The starting design is a helical minibinder of 79 residues, set against the FAD-binding FR-type domain of human NADPH oxidase 3.

Target sequence: RFWRFQQEVVITKVVSHPSGVLELHMKKRGFKMAPGQYILVQCPAISSLEWHPFTLTSAPQEDFFSVHIRAAGDWTAALLEAFGAEGQALQEPWSLPRLAVDGPFGTALTD

Starting sequence: SALARYLRHQRTYYTVYAKLKEFFKNGDLEGLRRLLKSIDPEDREQAKKGMSYFLVYNDELVDANPELEDAINEYFAEN

Predicted complex (target, then binder):
């Protein structure tokens, strides 16, 4: 088989920054990235139709990938609320909203 | 009660993980399909989280069983 349908990710860390930025660390099967690429993120509990782009903020050698999200509209505000200021994910992973990720996209930044 | 729901969510998450590990180790596609069909709609979200956790942390076992992985992906697409 050469095709996979799964877009689901596992959230491995959640950090609420004082500036109102939410930092999410995720893992996904077969995910590989390069600096400067972005992903599309969906949160079905907020909207089953909307996908929003975020630049990857992790290094390619990390065993996770990350994004930093700030409120810019209703969807991002709802996302920040769903993860809360106390978003330390690892104790109760069943309590976090599910995310879907598509990508990565974009041209890699090289030398 | 809030406690009962909390314990139900935790149980679903870990039970699905353990069952997937068993089915993938045995190549048991029929067992997996029966499990997926049996998941109560109220438990779907927690079950999906357990499935995702299994898929991400068991790469070798998943890679060895593409038909079982396909069944899970179909479940996510339909539910």

All structures and outcomes here come from computation rather than measurement. Binder helix 1 lies against target Trp94, helix 3 reaches from target Trp94 and Arg98 to strand residues Val10 and Lys27, and acidic side chains on helices 4 and 5 surround target Arg29. Each candidate is compared with the parent sequence, the best design so far, and only improvements are carried forward.

After Q46F, D59W and N73T, the binder is predicted to bind far more loosely. In the parent sequence, Gln46 hydrogen-bonds to the backbone of target Trp94, Asp59 pairs with target Arg29, and Asn73 touches target Phe5 and Gln6. The candidate cannot be placed reliably, so the cause is unresolved.

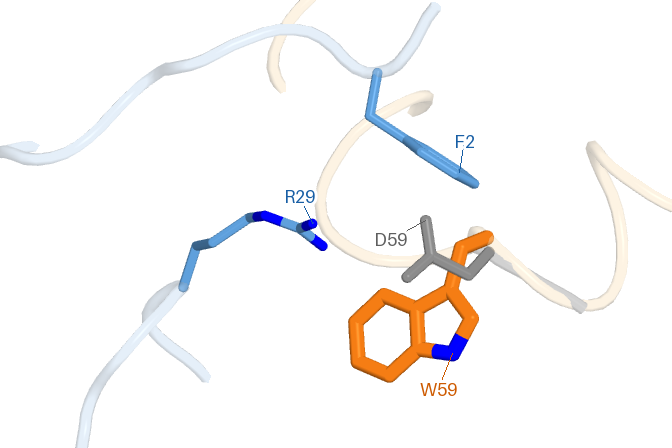
D59W near target Phe2 and Arg29, with the old binder overlaid on the new pose (old side chain gray, new orange, target blue). Dashes in these pictures mark polar contacts in a single prediction; only those that persist from model to model count as bonds in the text.

In this binder, Q46K, E69Q and F76R sharply reduce predicted binding. They replace the Gln46 side chain, neutralize a partner of target Arg29 and remove a ring resting on target Glu8. Added positive charge may suit this arginine-rich surface poorly, but no dependable pose emerges to show it.

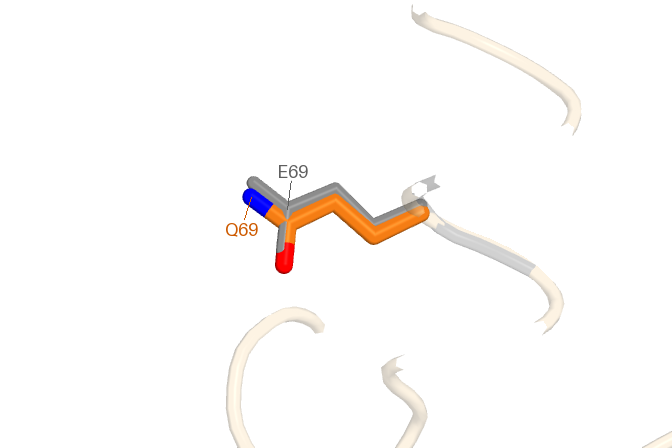
E69Q, with the old binder overlaid on the new pose and no target residue close enough to draw.

As a result of K48Q, K49W and E69L, modelled affinity is neither gained nor lost. Binder position 48 no longer puts a like charge beside target Arg98, Trp49 trades backbone hydrogen bonds for packing that extends to target Pro93, and Leu69 gives up the salt bridge to target Arg29. These effects may cancel.

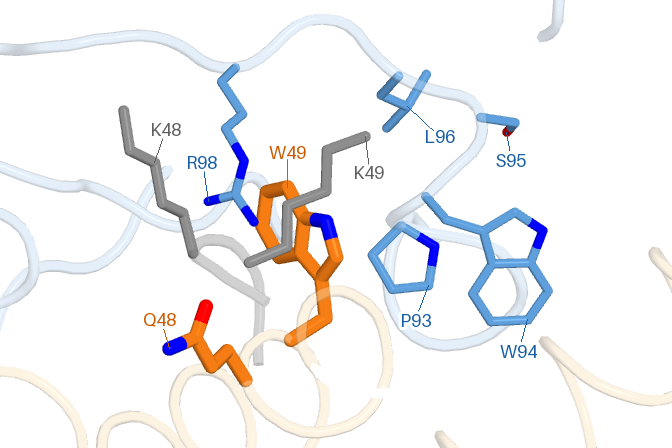
K49W and K48Q with target Pro93, Trp94, Leu96 and Arg98.

For K49R, S52Q and N73D, predicted binding stays about level with the parent sequence. Binder Arg49 adds a hydrogen bond to the backbone of target Pro93 but brings its charge near target Arg98, possibly offsetting the benefit. Binder Gln52 settles against target Glu8, while Asp73 retains contact only with target Phe5.

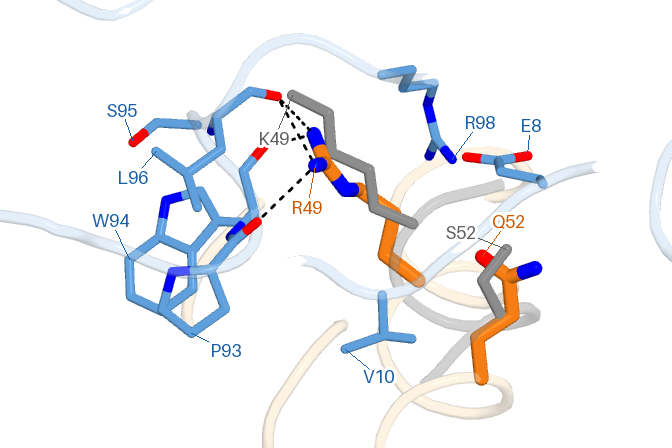
K49R and S52Q with target Glu8, Pro93, Trp94 and Arg98.

The L55D, V62R and F76K candidate is dropped, with far worse computed binding. Three hydrophobic binder residues become charged, including Val62, which lay against target Arg29. An arginine there could be repelled, although the complex is too uncertain to confirm this.

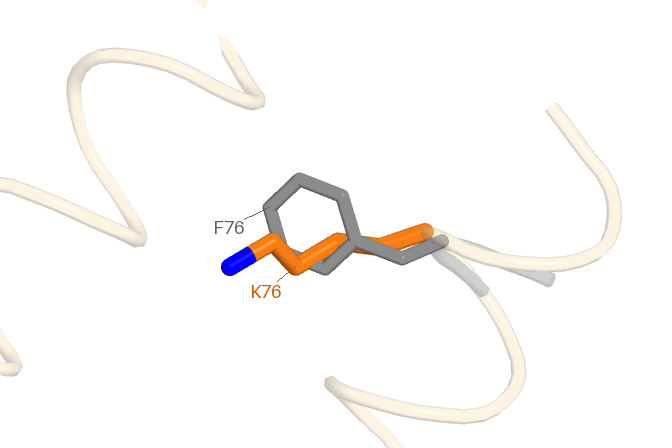
F76K, with the old binder overlaid on the new pose and no target residue within drawing range.

After L55Y, Y57Q and E67Y, the binder is expected to bind more loosely. In the parent sequence, Tyr57 rests on target Lys27, Leu55 grazes target Gln6 and Arg29, and Glu67 has no stable partner. The new placement is unreliable, so contacts cannot explain the decline.

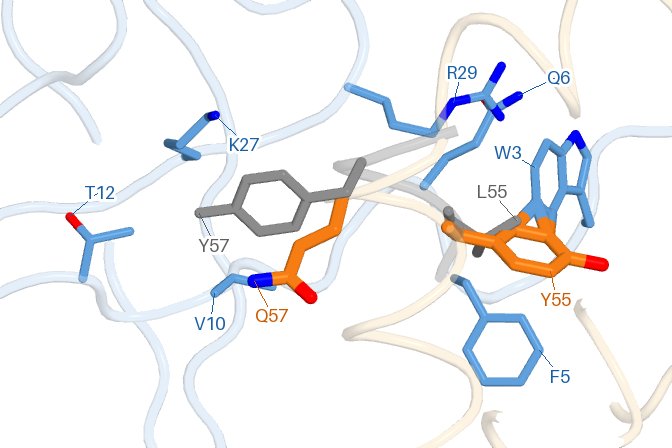
L55Y and Y57Q with target Gln6, Thr12, Lys27 and Arg29.

In this binder, Q10Y, S52W and E69R greatly reduce modelled binding. They alter a neighbour of target Trp94, add bulk near target Glu8 and Val10, and reverse a charge that paired with target Arg29. Crowding and repulsion are plausible, but the candidate has no well-defined pose.

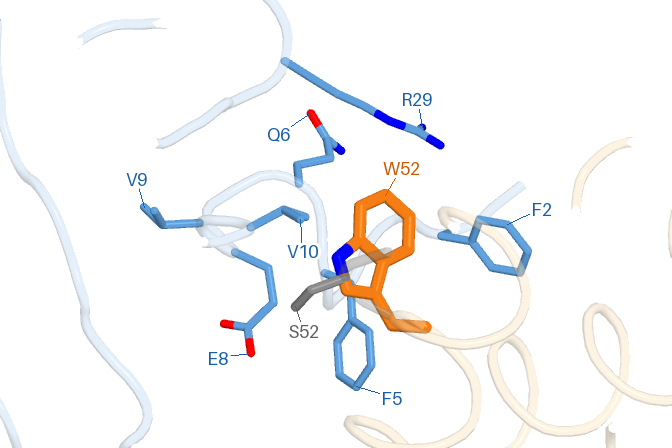
S52W with target Phe5, Glu8, Val10 and Arg29.

As a result of Y6V and K48D, predicted affinity is essentially unchanged. Binder Asp48 turns a like-charge approach to target Arg98 into a salt bridge, but binder Glu45 loses its own bridge to that residue, suggesting a simple exchange of partners. The smaller Val6 gives up the binder's tyrosine contacts with target Glu92 and Trp94.

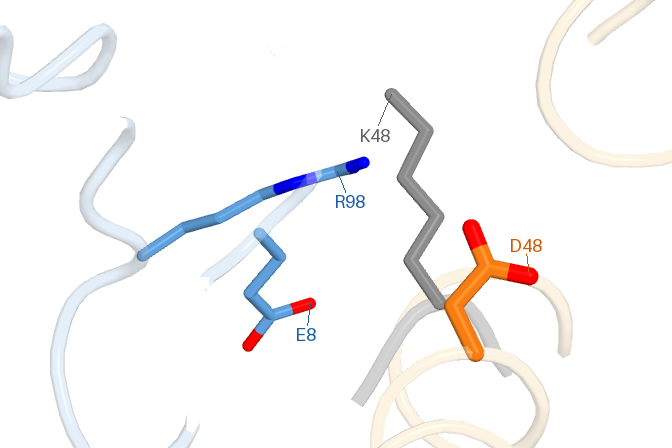
K48D with target Glu8 and Arg98.

With Y13L and K48W, computed binding deteriorates relative to the parent sequence. Binder helix 1 loses a ring that covered target Pro93 and Trp94, and a bulky indole replaces the lysine beside target Arg98. Either could disturb the fit, and no trustworthy pose distinguishes them.

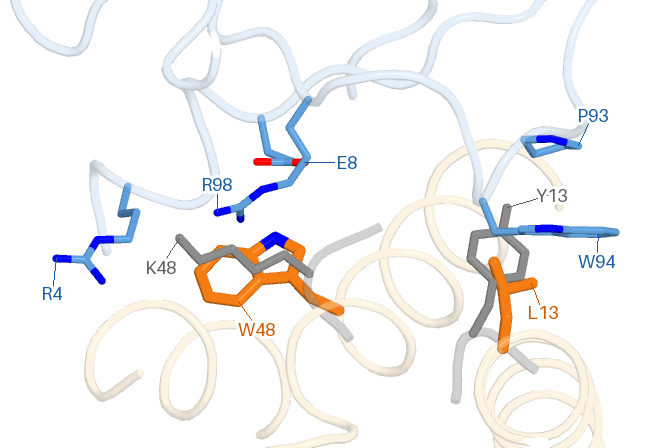
K48W and Y13L with target Glu8, Pro93, Trp94 and Arg98.

The H9R, Q10R and Y13F candidate is predicted to bind better and becomes the parent sequence. On binder helix 1, Arg9 lies against target Trp94, which histidine only brushed, and Arg10 preserves contact with the same ring. Binder Phe13 still covers target Pro93 and Trp94 without the hydroxyl. Long cationic side chains suit an indole surface, which may explain the joint gain.

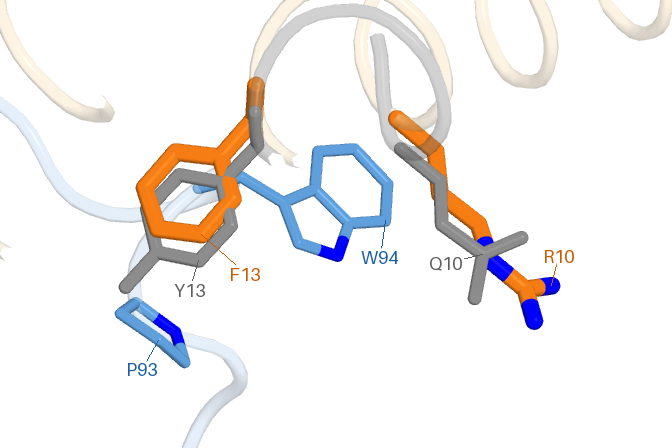
Y13F and Q10R with target Pro93 and Trp94.

After Y57Q, E69Q and F76R, much looser binding is predicted. The binder gives up rings that met target Lys27 and Glu8, along with a charge facing target Arg29, and no longer docks convincingly. E69Q and F76R also appeared together in an earlier large loss, casting suspicion on the pair without isolating either.

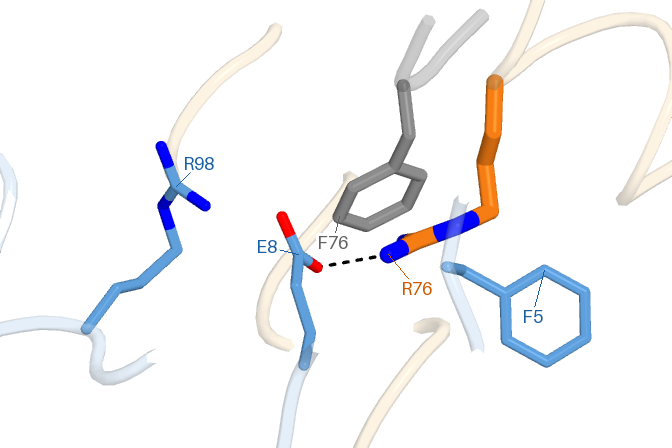
F76R with target Phe5, Glu8 and Arg98.

In this binder, K48D, S52W and A77E strongly reduce expected binding. The pose shifts: binder Trp52 meets target Phe5, Glu8 and Arg98, Asp48 pairs with target Arg4, and the previously unengaged Glu77 reaches target Arg1 and Phe2. Binder Glu45 loses its bridge to target Arg98. Since K48D was tolerated earlier, replacing the small Ser52 with tryptophan is a plausible cause.

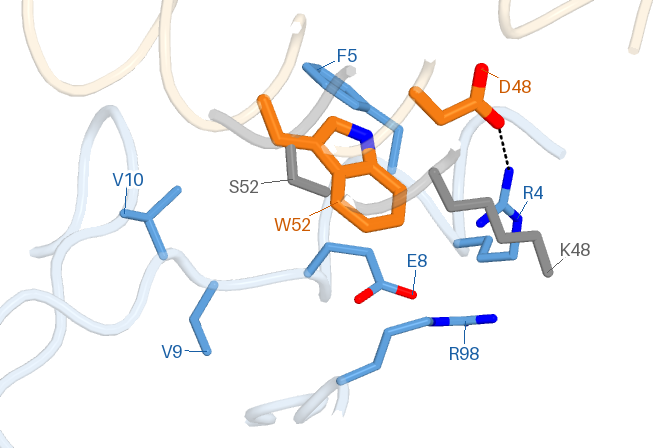
S52W and K48D with target Arg4, Phe5, Glu8 and Arg98.

As a result of Y14K and Q46Y, predicted affinity is gained, and both substitutions enter the parent sequence. Binder Tyr46 packs against target Trp94 where glutamine hydrogen-bonded to its backbone. Binder Lys14 keeps contact with that tryptophan, although Arg9 loosens its own. Aromatic packing may help, as may the separation of binder Lys48 from target Arg98.

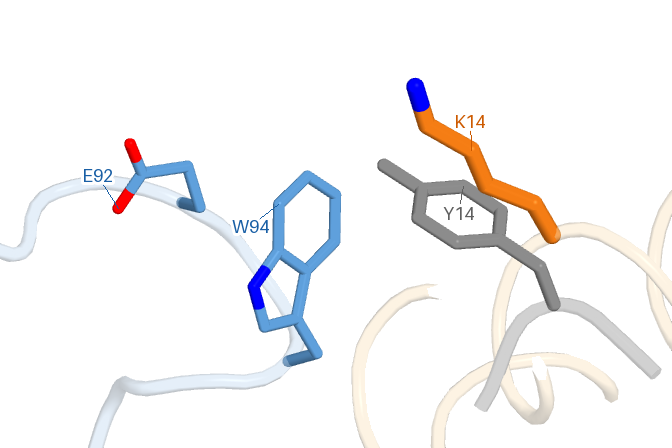
Y14K with target Glu92 and Trp94.

For R9N, R10E and Y57F, modelled binding remains about that of the parent sequence. Binder Asn9 still grazes target Trp94, Glu10 still rests on it, and Phe57 retains the contacts with target Thr12 and Lys27. Positive charge at binder positions 9 and 10 therefore seems dispensable in this background.

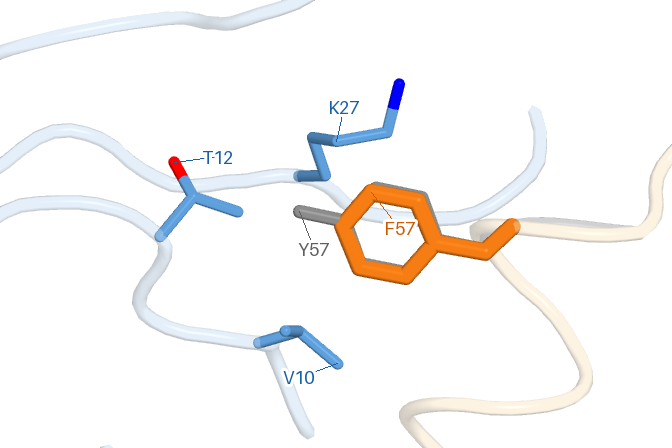
Y57F with target Val10, Thr12 and Lys27.

The Y57D, D59E and N73D candidate is kept as the parent sequence, with better predicted binding. Where binder Asn73 touched only target Trp3, Asp73 also hydrogen-bonds to target Gln7 and the Arg4 backbone. Binder Glu59 maintains the bridge to target Arg29, while Asp57 leaves target Thr12 and Lys27. The carboxylate at 73 is a good hydrogen-bond acceptor and may contribute, though an earlier candidate carrying N73D showed no gain.

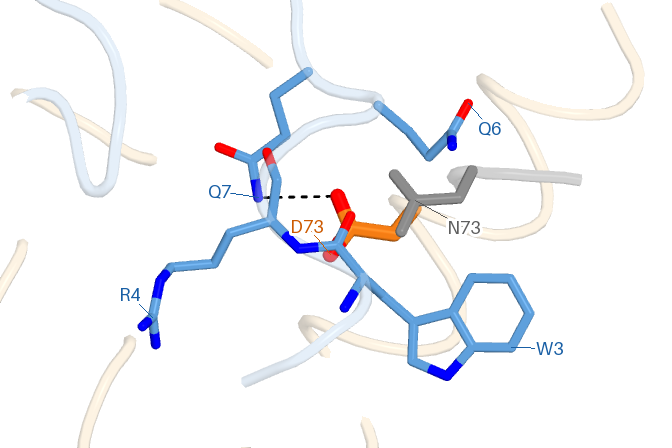
N73D with target Trp3, Arg4, Gln6 and Gln7.

After Y46W and F76N, the binder is predicted to bind more loosely. On helix 5, Asn76 loses the contacts that phenylalanine made across target Gln6, Gln7 and Glu8. Binder Trp46 stays on target Trp94, but binder Tyr6 loses its hydrogen bond there and Lys14 its packing. Either patch could account for the decline.

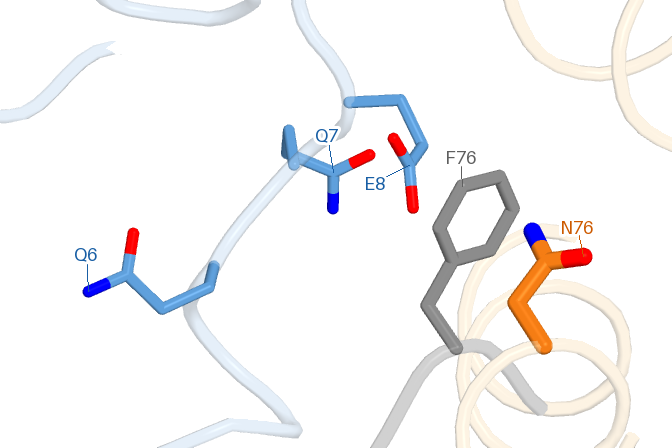
F76N with target Gln6, Gln7 and Glu8.

In this binder, Y53V and E59D reduce computed binding. Tyr53 on helix 3 spanned target Val10, Ile11 and Pro93 and hydrogen-bonded to the Ile11 backbone, whereas valine reaches only Val10. Binder Asp59 keeps the bridge to target Arg29, so the missing ring and hydroxyl are the likelier cause.

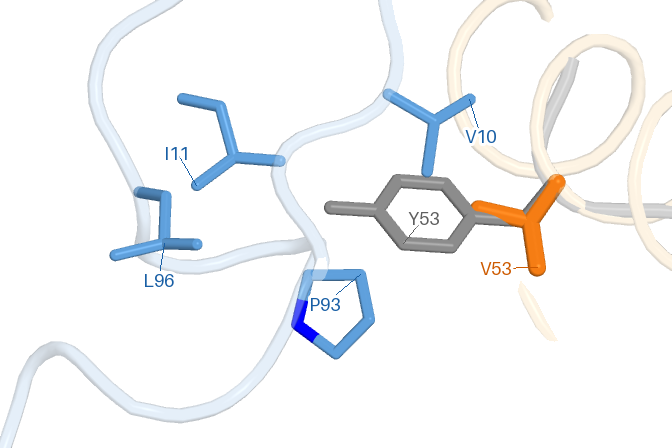
Y53V with target Val10, Ile11, Pro93 and Leu96.

As a result of E59D and D73N, expected affinity neither rises nor falls appreciably. Binder Asp59 still pairs with target Arg29, and Asn73 keeps the hydrogen bond to target Gln7 while losing the one to the Arg4 backbone. Tolerance of both reversions further implicates Y53V in the preceding loss and leaves the source of the earlier three-substitution gain uncertain.

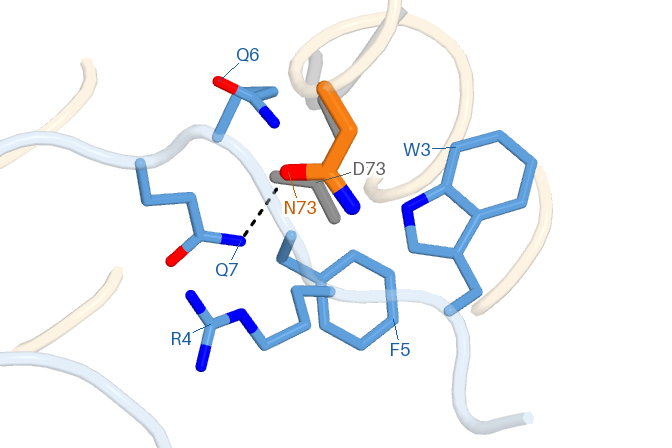
D73N with target Trp3, Arg4, Phe5 and Gln7.

With F13I, Y53L and D73N, predicted binding deteriorates greatly relative to the parent sequence. The binder moves on the target: its Ile13 loses target Pro93, Leu53 holds only target Val10, and Asn73 retains just the hydrogen bond to target Gln7. Because D73N was tolerated before, removal of one or both aromatic rings probably drives the loss.

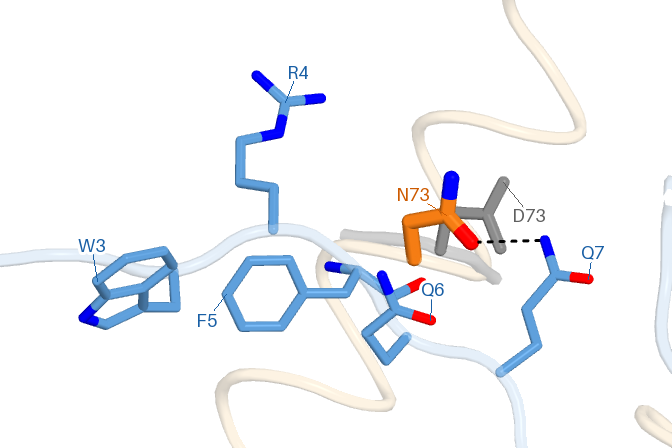
D73N with target Trp3, Arg4, Phe5, Gln6 and Gln7.

The best design overall carries H9R, Q10R, Y13F, Y14K, Q46Y, Y57D, D59E and N73D. It is predicted to bind far better than the starting design, and its interface is modelled with confidence.

Final sequence: SALARYLRRRRTFKTVYAKLKEFFKNGDLEGLRRLLKSIDPEDREYAKKGMSYFLVDNEELVDANPELEDAIDEYFAEN

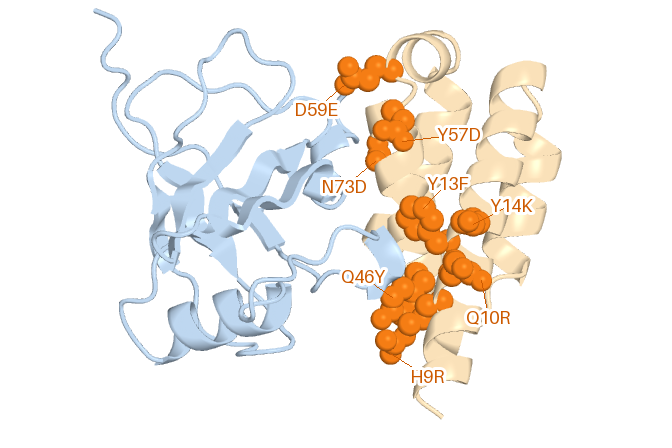
The whole final complex, with the target pale blue, the binder pale orange and side chains that differ from the start as orange spheres.

Against this target, the predictions favor enclosing its Pro93 and Trp94 with aromatic and long side chains, here binder Tyr6, Arg10, Phe13, Lys14 and Tyr46, while binder Lys49 hydrogen-bonds to the nearby target backbone. They also favor a tyrosine at binder position 53, linking that patch to the target strand at Val10 and Ile11. Acidic binder residues at 59, 63 and 69 suit target Arg29, a hydrogen-bonding aspartate or asparagine at 73 suits target Gln7, and phenylalanine at 76 covers target Gln6 to Glu8. Binder positions 9, 10 and 48 appear more permissive.

Because the substitutions came in groups, the cautions are inferences. The predictions disfavor aliphatic replacements for the binder's rings at 13 and 53, tryptophan at 52, polar or charged residues at 76, and positive charge facing target Arg29.